The starting design is a 74-residue minibinder directed at a bacterial DUF6950 domain-containing protein.

Target: MNKLELLTDFLNEHRDKLFETGQNDCALFISDWFRLLTGIDFSCEFRGCYSSDAGSAKLIAEKGYGDLFGLVSTVLDEHGVRLDSPLSAQRGDIAWCKRGDVTLCGIVGGDGIYALSTDGLVCVPLRFASVAWRVELGERCSVVR

Starting design: QSGLFGISEEVLSELKKYLRAKQYDEAAKVAVANGIDIFDLKEVLFNLDLDDDEMDAAFDVLKKKYEEYKRENQ

The binder sits mainly on its third and fourth helices. From helix 3, F39 and F46 rest against the target, K42, E43 and N47 hydrogen-bond to its backbone, and D40 forms a salt bridge with target R127. Helix 4 meets target L87, Q90 and R91. Throughout, residues numbered 86 or higher belong to the target.

All structures and changes in binding here are computed, not measured in a laboratory. Each mutant is built from and compared with the incumbent, the best design so far.

## Mutant 1

Binder F46 lies against target Q90, R91, V108, G110 and L126, and its backbone bonds to R91. Loop residue D51 grazes R91. What do F46E and D51Y do to the interaction?

Result: They are predicted to loosen it greatly, leaving no reliable pose. A carboxylate probably cannot replace a ring on this partly nonpolar patch, though D51Y may contribute.

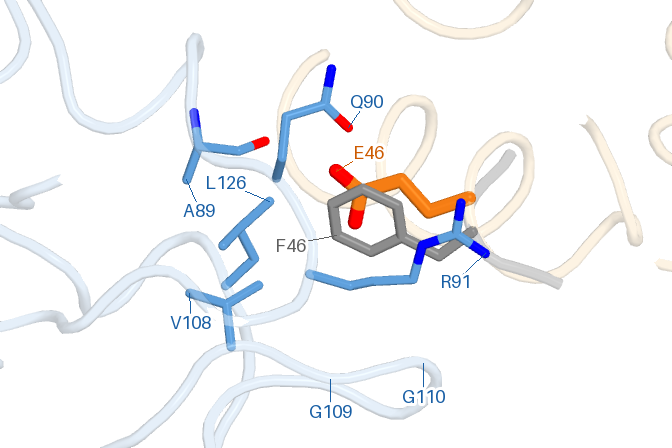
F46E is overlaid on the earlier pose near target R91, V108 and L126, with the old side chain gray, the new one orange and target residues blue. Each close-up shows one of several predicted models, with close polar atoms joined by dashes; the text follows the consensus of the predictions, so the two can differ.

## Mutant 2

F39 rests on target P86, L87, L126 and R127. K42 lies along L87 and L126 and hydrogen-bonds to the backbone of L87 and A89. Do F39L and K42W bring about stronger binding?

Result: No, predicted binding weakens sharply, and the binder's placement becomes uncertain. Tryptophan is bulky and lacks lysine's amino group, which suits backbone carbonyls, while leucine may cover less surface than phenylalanine.

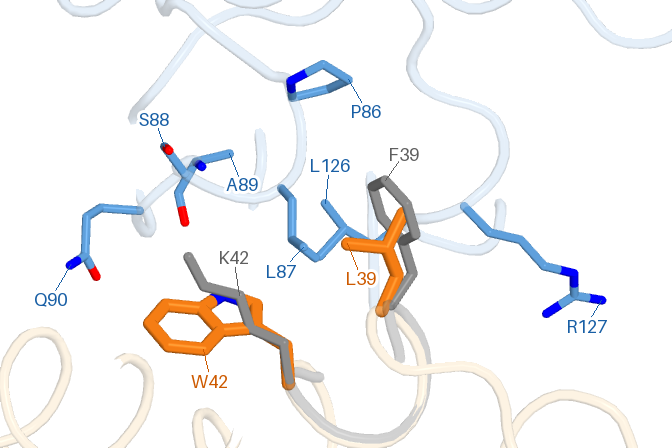
F39L and K42W are overlaid on the earlier pose beside target P86, L87, A89 and L126.

## Mutant 3

E43 touches target D111 and G112 and bonds to the backbone of G112 and L126. F59, on helix 4, leans on L87. Will the target be bound less tightly after E43K and F59L?

Result: Yes, far less tightly in the model, with no dependable pose. Glutamate can accept hydrogen bonds from backbone NH groups and lysine cannot, which may explain the loss.

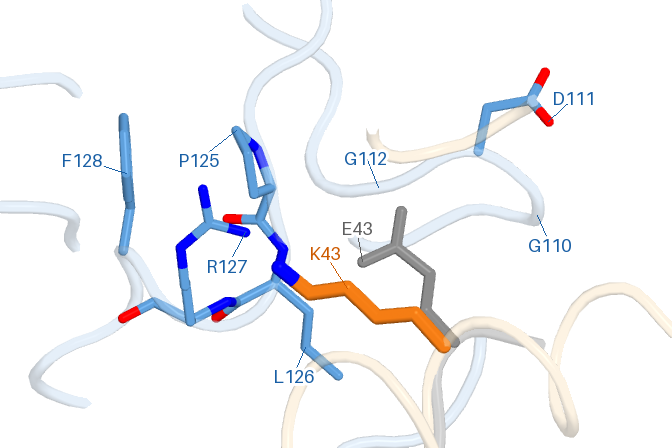
E43K is overlaid on the earlier pose near target D111, G112 and L126.

## Mutant 4

F5, in the N-terminal loop, sits against target P125, and F59 against L87. How do F5Y and F59M rate as modifications to binding?

Result: Beneficial, by prediction, and this mutant becomes the incumbent. M59 keeps the L87 contact, Y5 makes no lasting target contact, and F46 loses its backbone bond to R91. Flexible methionine may fit L87 well, but the contacts do not explain the gain or show which substitution supplies it.

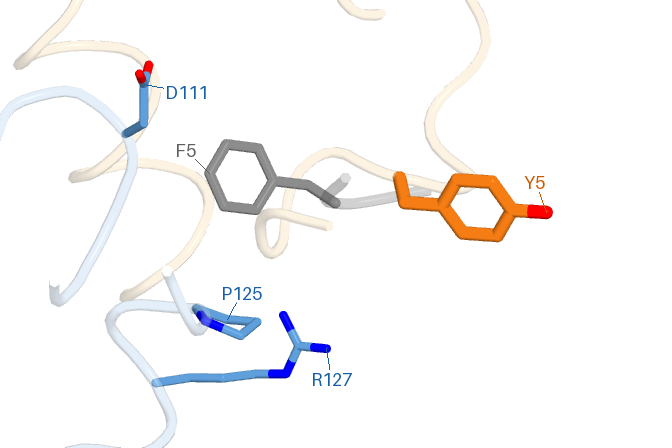
F5Y is shown with target D111, P125 and R127.

## Mutant 5

In the incumbent, E43 touches target D111 and bonds to the L126 backbone, while M55 rests on Q90. Does the mutant with E43K and M55F bind less or more avidly?

Result: Much less avidly, the model predicts, and it finds no convincing placement. E43K has now fared badly with two different partners, which points toward the lost carboxylate.

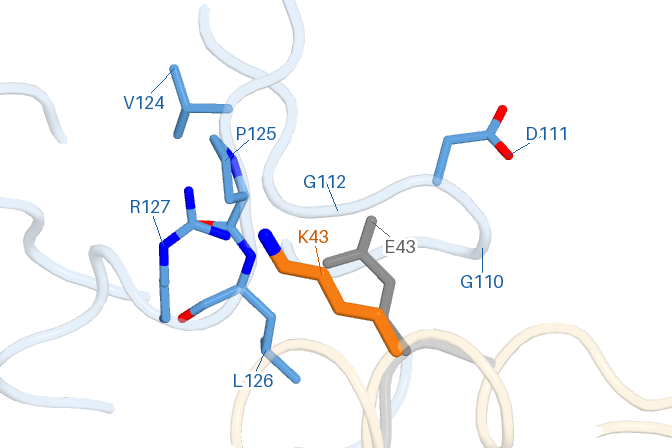
E43K is overlaid on the earlier pose among target D111, G112 and L126.

## Mutant 6

G3 brushes target P125 and R127, and D56 hydrogen-bonds to Q90. What do G3D and D56E do to the interaction?

Result: They loosen the predicted interaction. D3 has no persistent target contact, and E56 only grazes Q90. Glutamate keeps the charge, but its extra carbon may misplace the carboxylate. Losing glycine's flexibility could also matter.

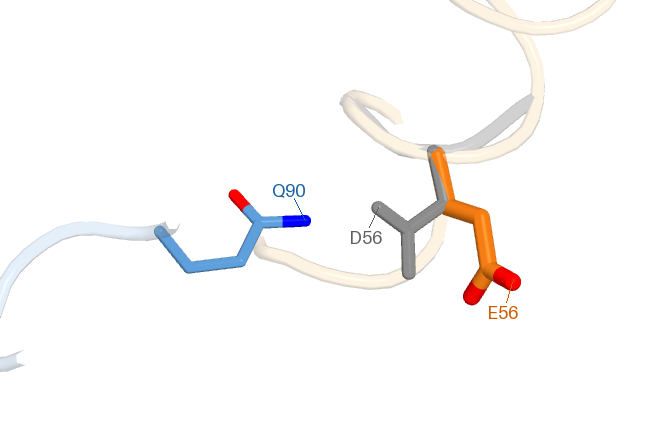
D56E is shown beside target Q90.

## Mutant 7

K42 bonds to the backbone of target L87 and A89, and F46 covers Q90, R91, V108 and G110. Do K42H and F46I bring about stronger binding?

Result: No, computed binding is far weaker, and no trustworthy pose emerges. Histidine probably lacks lysine's reach, and isoleucine, although hydrophobic, offers no flat face to lay across the patch.

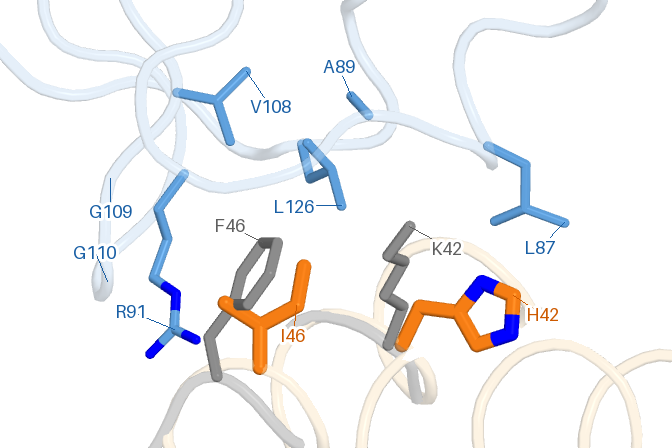
K42H and F46I are overlaid on the earlier pose near target L87, A89, R91 and V108.

## Mutant 8

In the loop between helices 3 and 4, L48 makes no regular target contact, and L50 bonds to target R91 through its backbone. Will the target be bound less tightly after L48V and L50Y?

Result: No, more tightly, as modelled. This mutant takes over as incumbent, retaining F5Y and F59M. V48 still has no steady contact, and Y50 keeps the backbone bond. Elsewhere, binder Q1 gains a backbone-to-backbone hydrogen bond with target C123, while E43 leaves D111 and M55 eases off Q90. The benefit may be indirect, perhaps through the loop's shape.

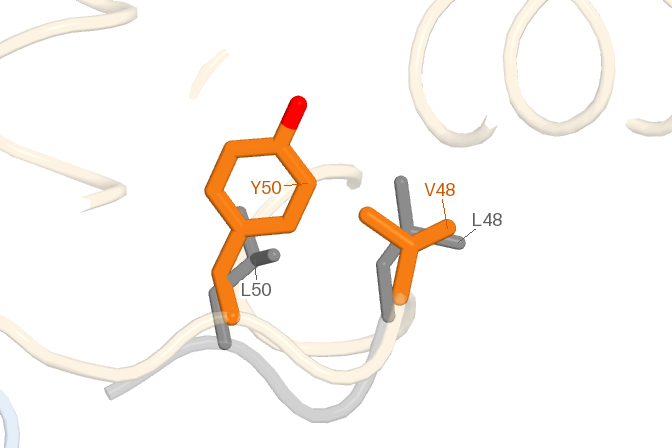
L48V and L50Y are shown, with no target residue near enough to draw.

## Mutant 9

D40 lies against target R127 and forms a salt bridge with it, while D56 bonds to Q90. How do D40Y and D56E rate as modifications to binding?

Result: Very harmful, by prediction, with no settled pose. Neutral tyrosine cannot keep the salt bridge, and that loss may compound the poorer Q90 contact seen earlier with D56E.

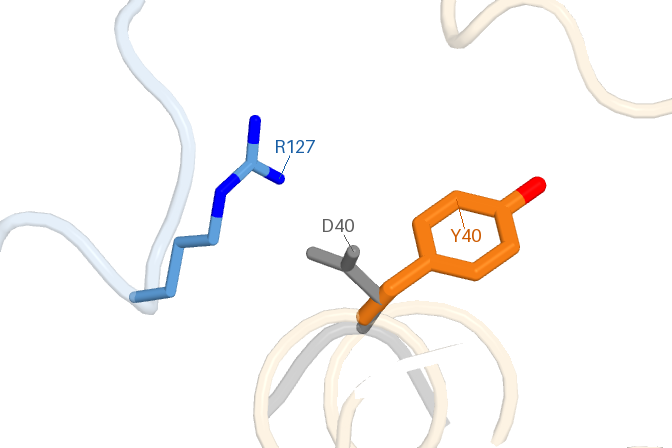
D40Y is overlaid on the earlier pose beside target R127.

## Mutant 10

G3 skims target P125 and R127, while K42 bonds to the backbone of L87 and A89. Does the mutant with G3Y and K42L bind less or more avidly?

Result: It is expected to bind far less avidly, and its position is unresolved. Leucine could mimic lysine's nonpolar stem against L87 and L126, but its side chain donates no hydrogen bonds. Tyrosine might also crowd position 3.

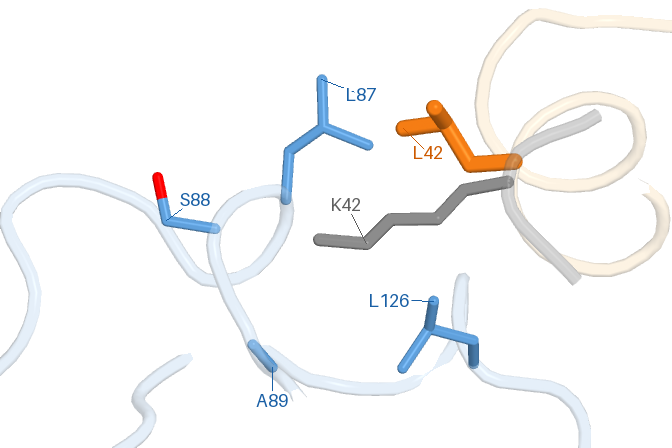
K42L is overlaid on the earlier pose near target L87, A89 and L126.

## Mutant 11

K42 engages the backbone of target L87 and A89, and D56 engages Q90. What do K42L and D56K do to the interaction?

Result: They loosen it severely in the prediction, which yields no reliable arrangement. Both sets of hydrogen bonds are probably disrupted, and a lysine on helix 4 is unlikely to replace the one removed from helix 3.

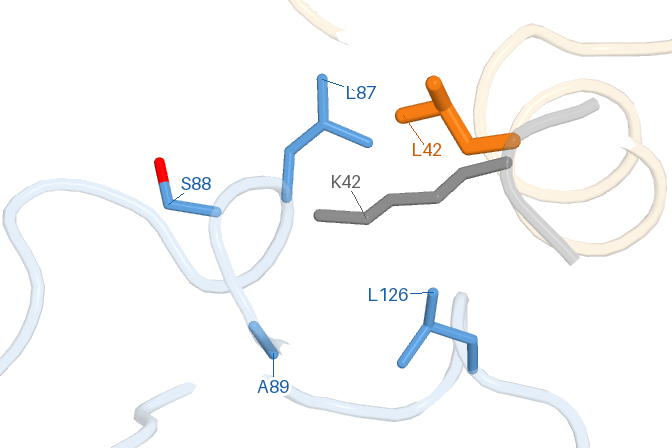
K42L is overlaid on the earlier pose beside target L87, S88 and A89.

## Mutant 12

E43 now rests on target L126 and bonds to the backbone of G112 and L126. F46 covers the patch around V108. Do E43Y and F46S bring about stronger binding?

Result: No, modelled binding falls steeply, with no credible pose. Tyrosine probably cannot reproduce the carboxylate's bonds, and small, polar serine would leave the patch uncovered.

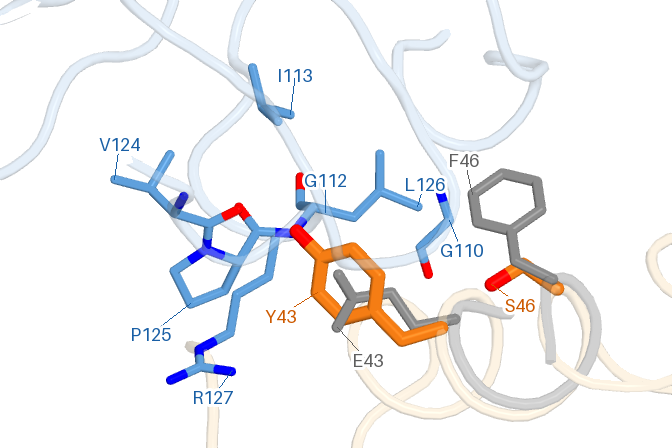
E43Y and F46S are overlaid on the earlier pose near target G110, G112 and L126.

## Mutant 13

K42 bonds to the backbone of target L87 and A89, whereas M55 only brushes Q90 and R91. Will the target be bound less tightly after K42L and M55I?

Result: Yes, predicted binding is much looser, and the placement is doubtful. M55 has little contact to lose, and K42L has now fared badly with three different partners, so the missing lysine is the likelier cause.

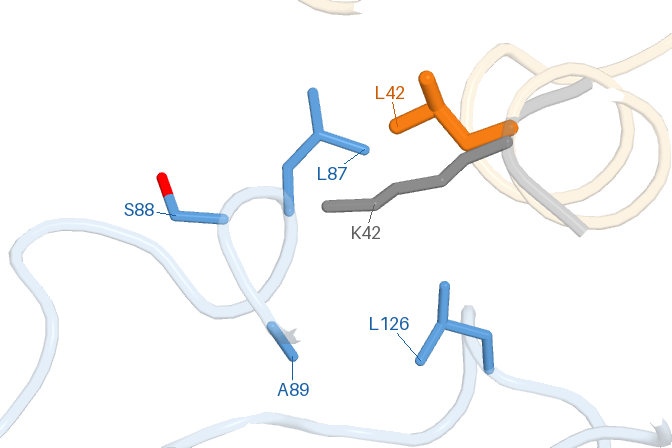
K42L is overlaid on the earlier pose with target L87, A89 and L126.

## Mutant 14

G3 lightly touches target P125 and R127, and F39 spans P86, L87, L126 and R127. How do G3A and F39Q rate as modifications to binding?

Result: Strongly harmful, according to the model, which cannot place the binder with confidence. Polar glutamine seems a poor match for proline and leucine side chains, although an effect of G3A cannot be excluded.

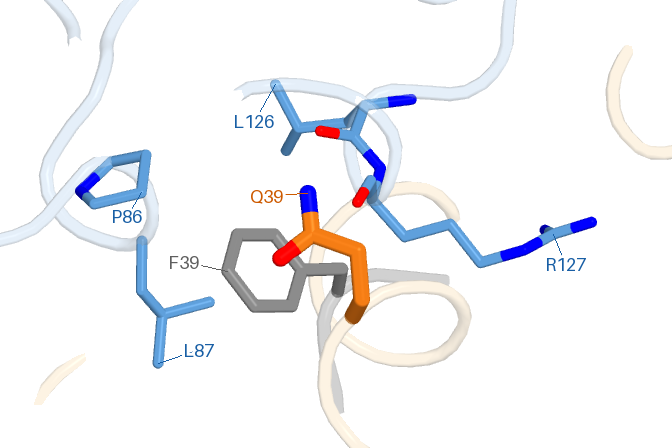
F39Q is overlaid on the earlier pose among target P86, L87, L126 and R127.

## Mutant 15

E43 bonds to the backbone of target G112 and L126, and F46 lies over Q90, R91, V108 and G110. Does the mutant with E43Y and F46N bind less or more avidly?

Result: Far less avidly, by prediction, and the pose is unreliable. Asparagine is larger than the serine of mutant 12, but probably still too small and polar, and the carboxylate at 43 is again missing.

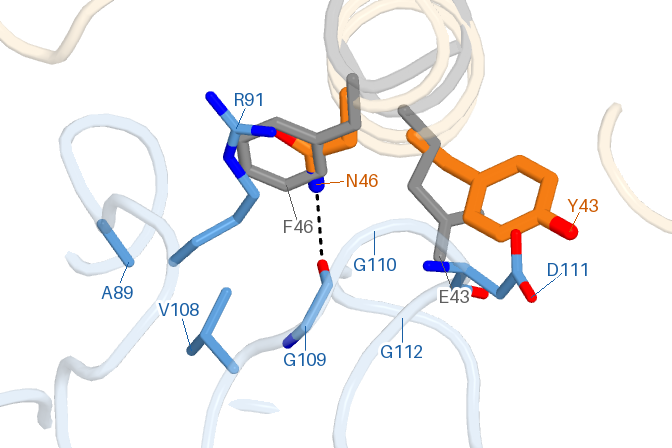
E43Y and F46N are shown near target R91, V108, G110 and G112.

## Mutant 16

K42 bonds to the backbone of target L87 and A89, one helical turn from where F46 meets V108 and G110. What do K42E and F46S do to the interaction?

Result: The computed interaction loosens drastically, leaving no clear pose. Glutamate would likely turn a negative charge toward backbone carbonyls, while serine gives up the ring's packing.

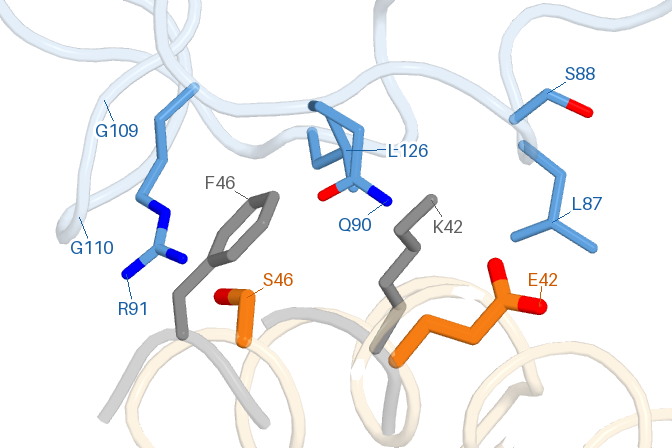
K42E and F46S are overlaid on the earlier pose near target L87, R91, G110 and L126.

## Mutant 17

F46 rests on target Q90, R91, V108 and G110, and the Y50 backbone bonds to R91. Do F46A and Y50L bring about stronger binding?

Result: No, predicted binding is much weaker, with no well-defined placement. Y50L restores a leucine that earlier designs accommodated, so suspicion falls mainly on the gap left by alanine.

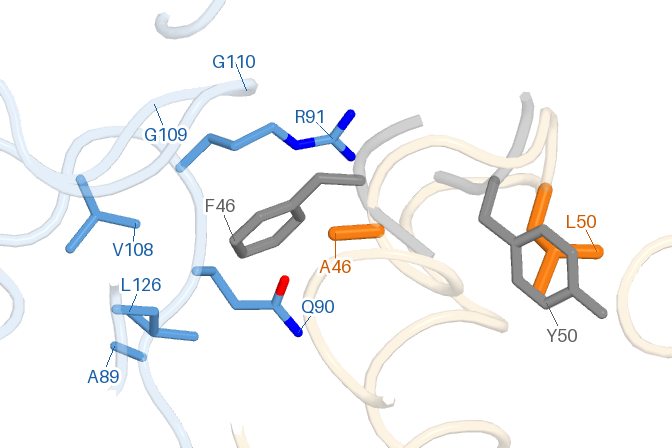
F46A and Y50L are overlaid on the earlier pose near target Q90, R91, V108 and G110.

## Mutant 18

F39 sits on target P86, L87, L126 and R127, and D56 hydrogen-bonds to Q90. Will the target be bound less tightly after F39L and D56E?

Result: Yes, far less tightly in the model. L39 reaches the same target residues, but E56 only skims Q90, and binder Q1 loses its backbone bond with C123. Leucine may fill the site less completely than phenylalanine, adding to the lost hydrogen bonds.

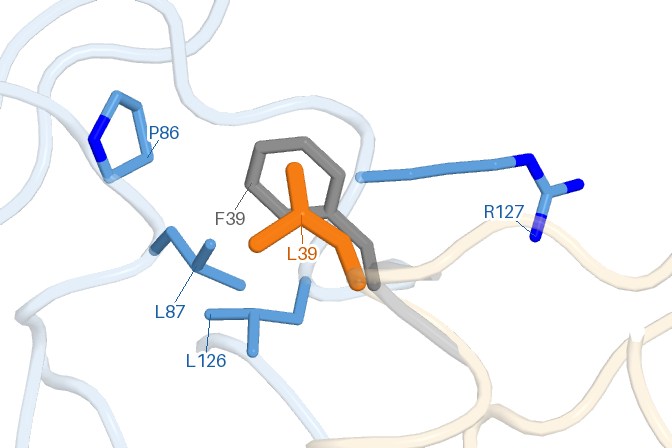
F39L is shown with target P86, L87, L126 and R127.

## The final design

The best design is mutant 8, carrying F5Y, L48V, L50Y and F59M. It is predicted to bind better than the starting design, with a confidently modelled interface.

Final sequence: QSGLYGISEEVLSELKKYLRAKQYDEAAKVAVANGIDIFDLKEVLFNVDYDDDEMDAAMDVLKKKYEEYKRENQ

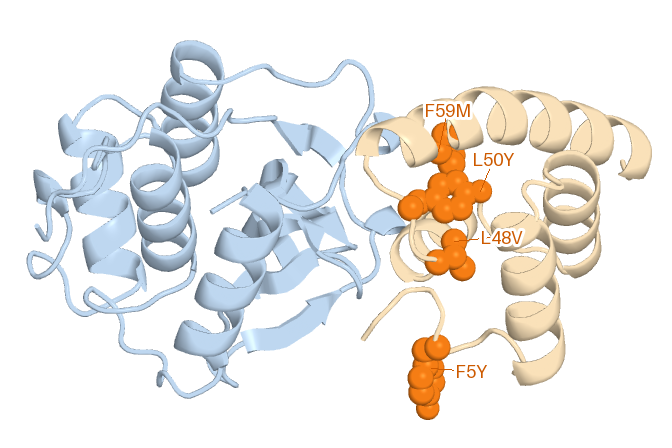
The final complex has the target in pale blue, the binder in pale orange and the changed side chains as orange spheres.

## What this target wants

Substitutions always came in pairs, so preferences at single positions are inferences. The predictions favor an intact helix 3 face: phenylalanine at 39 against target P86, L87 and L126, and at 46 over the patch around V108 and G110. Between them, they favor lysine at 42 and glutamate at 43 for bonding to the target's backbone. Aspartate appears to suit both 40, for the R127 salt bridge, and 56, for the bond to Q90.

Binder I38 and K63 against target L87, N47 at G110, and D52 at Q90 and R91 also support the modelled interface, but were never varied. The predicted gains come from its margins, at positions 5 and 59 and in the loop at 48 and 50.

The predictions argue against shrinking either central phenylalanine or making it polar, removing or reversing the charges at 40, 42 and 43, and lengthening the side chain at 56.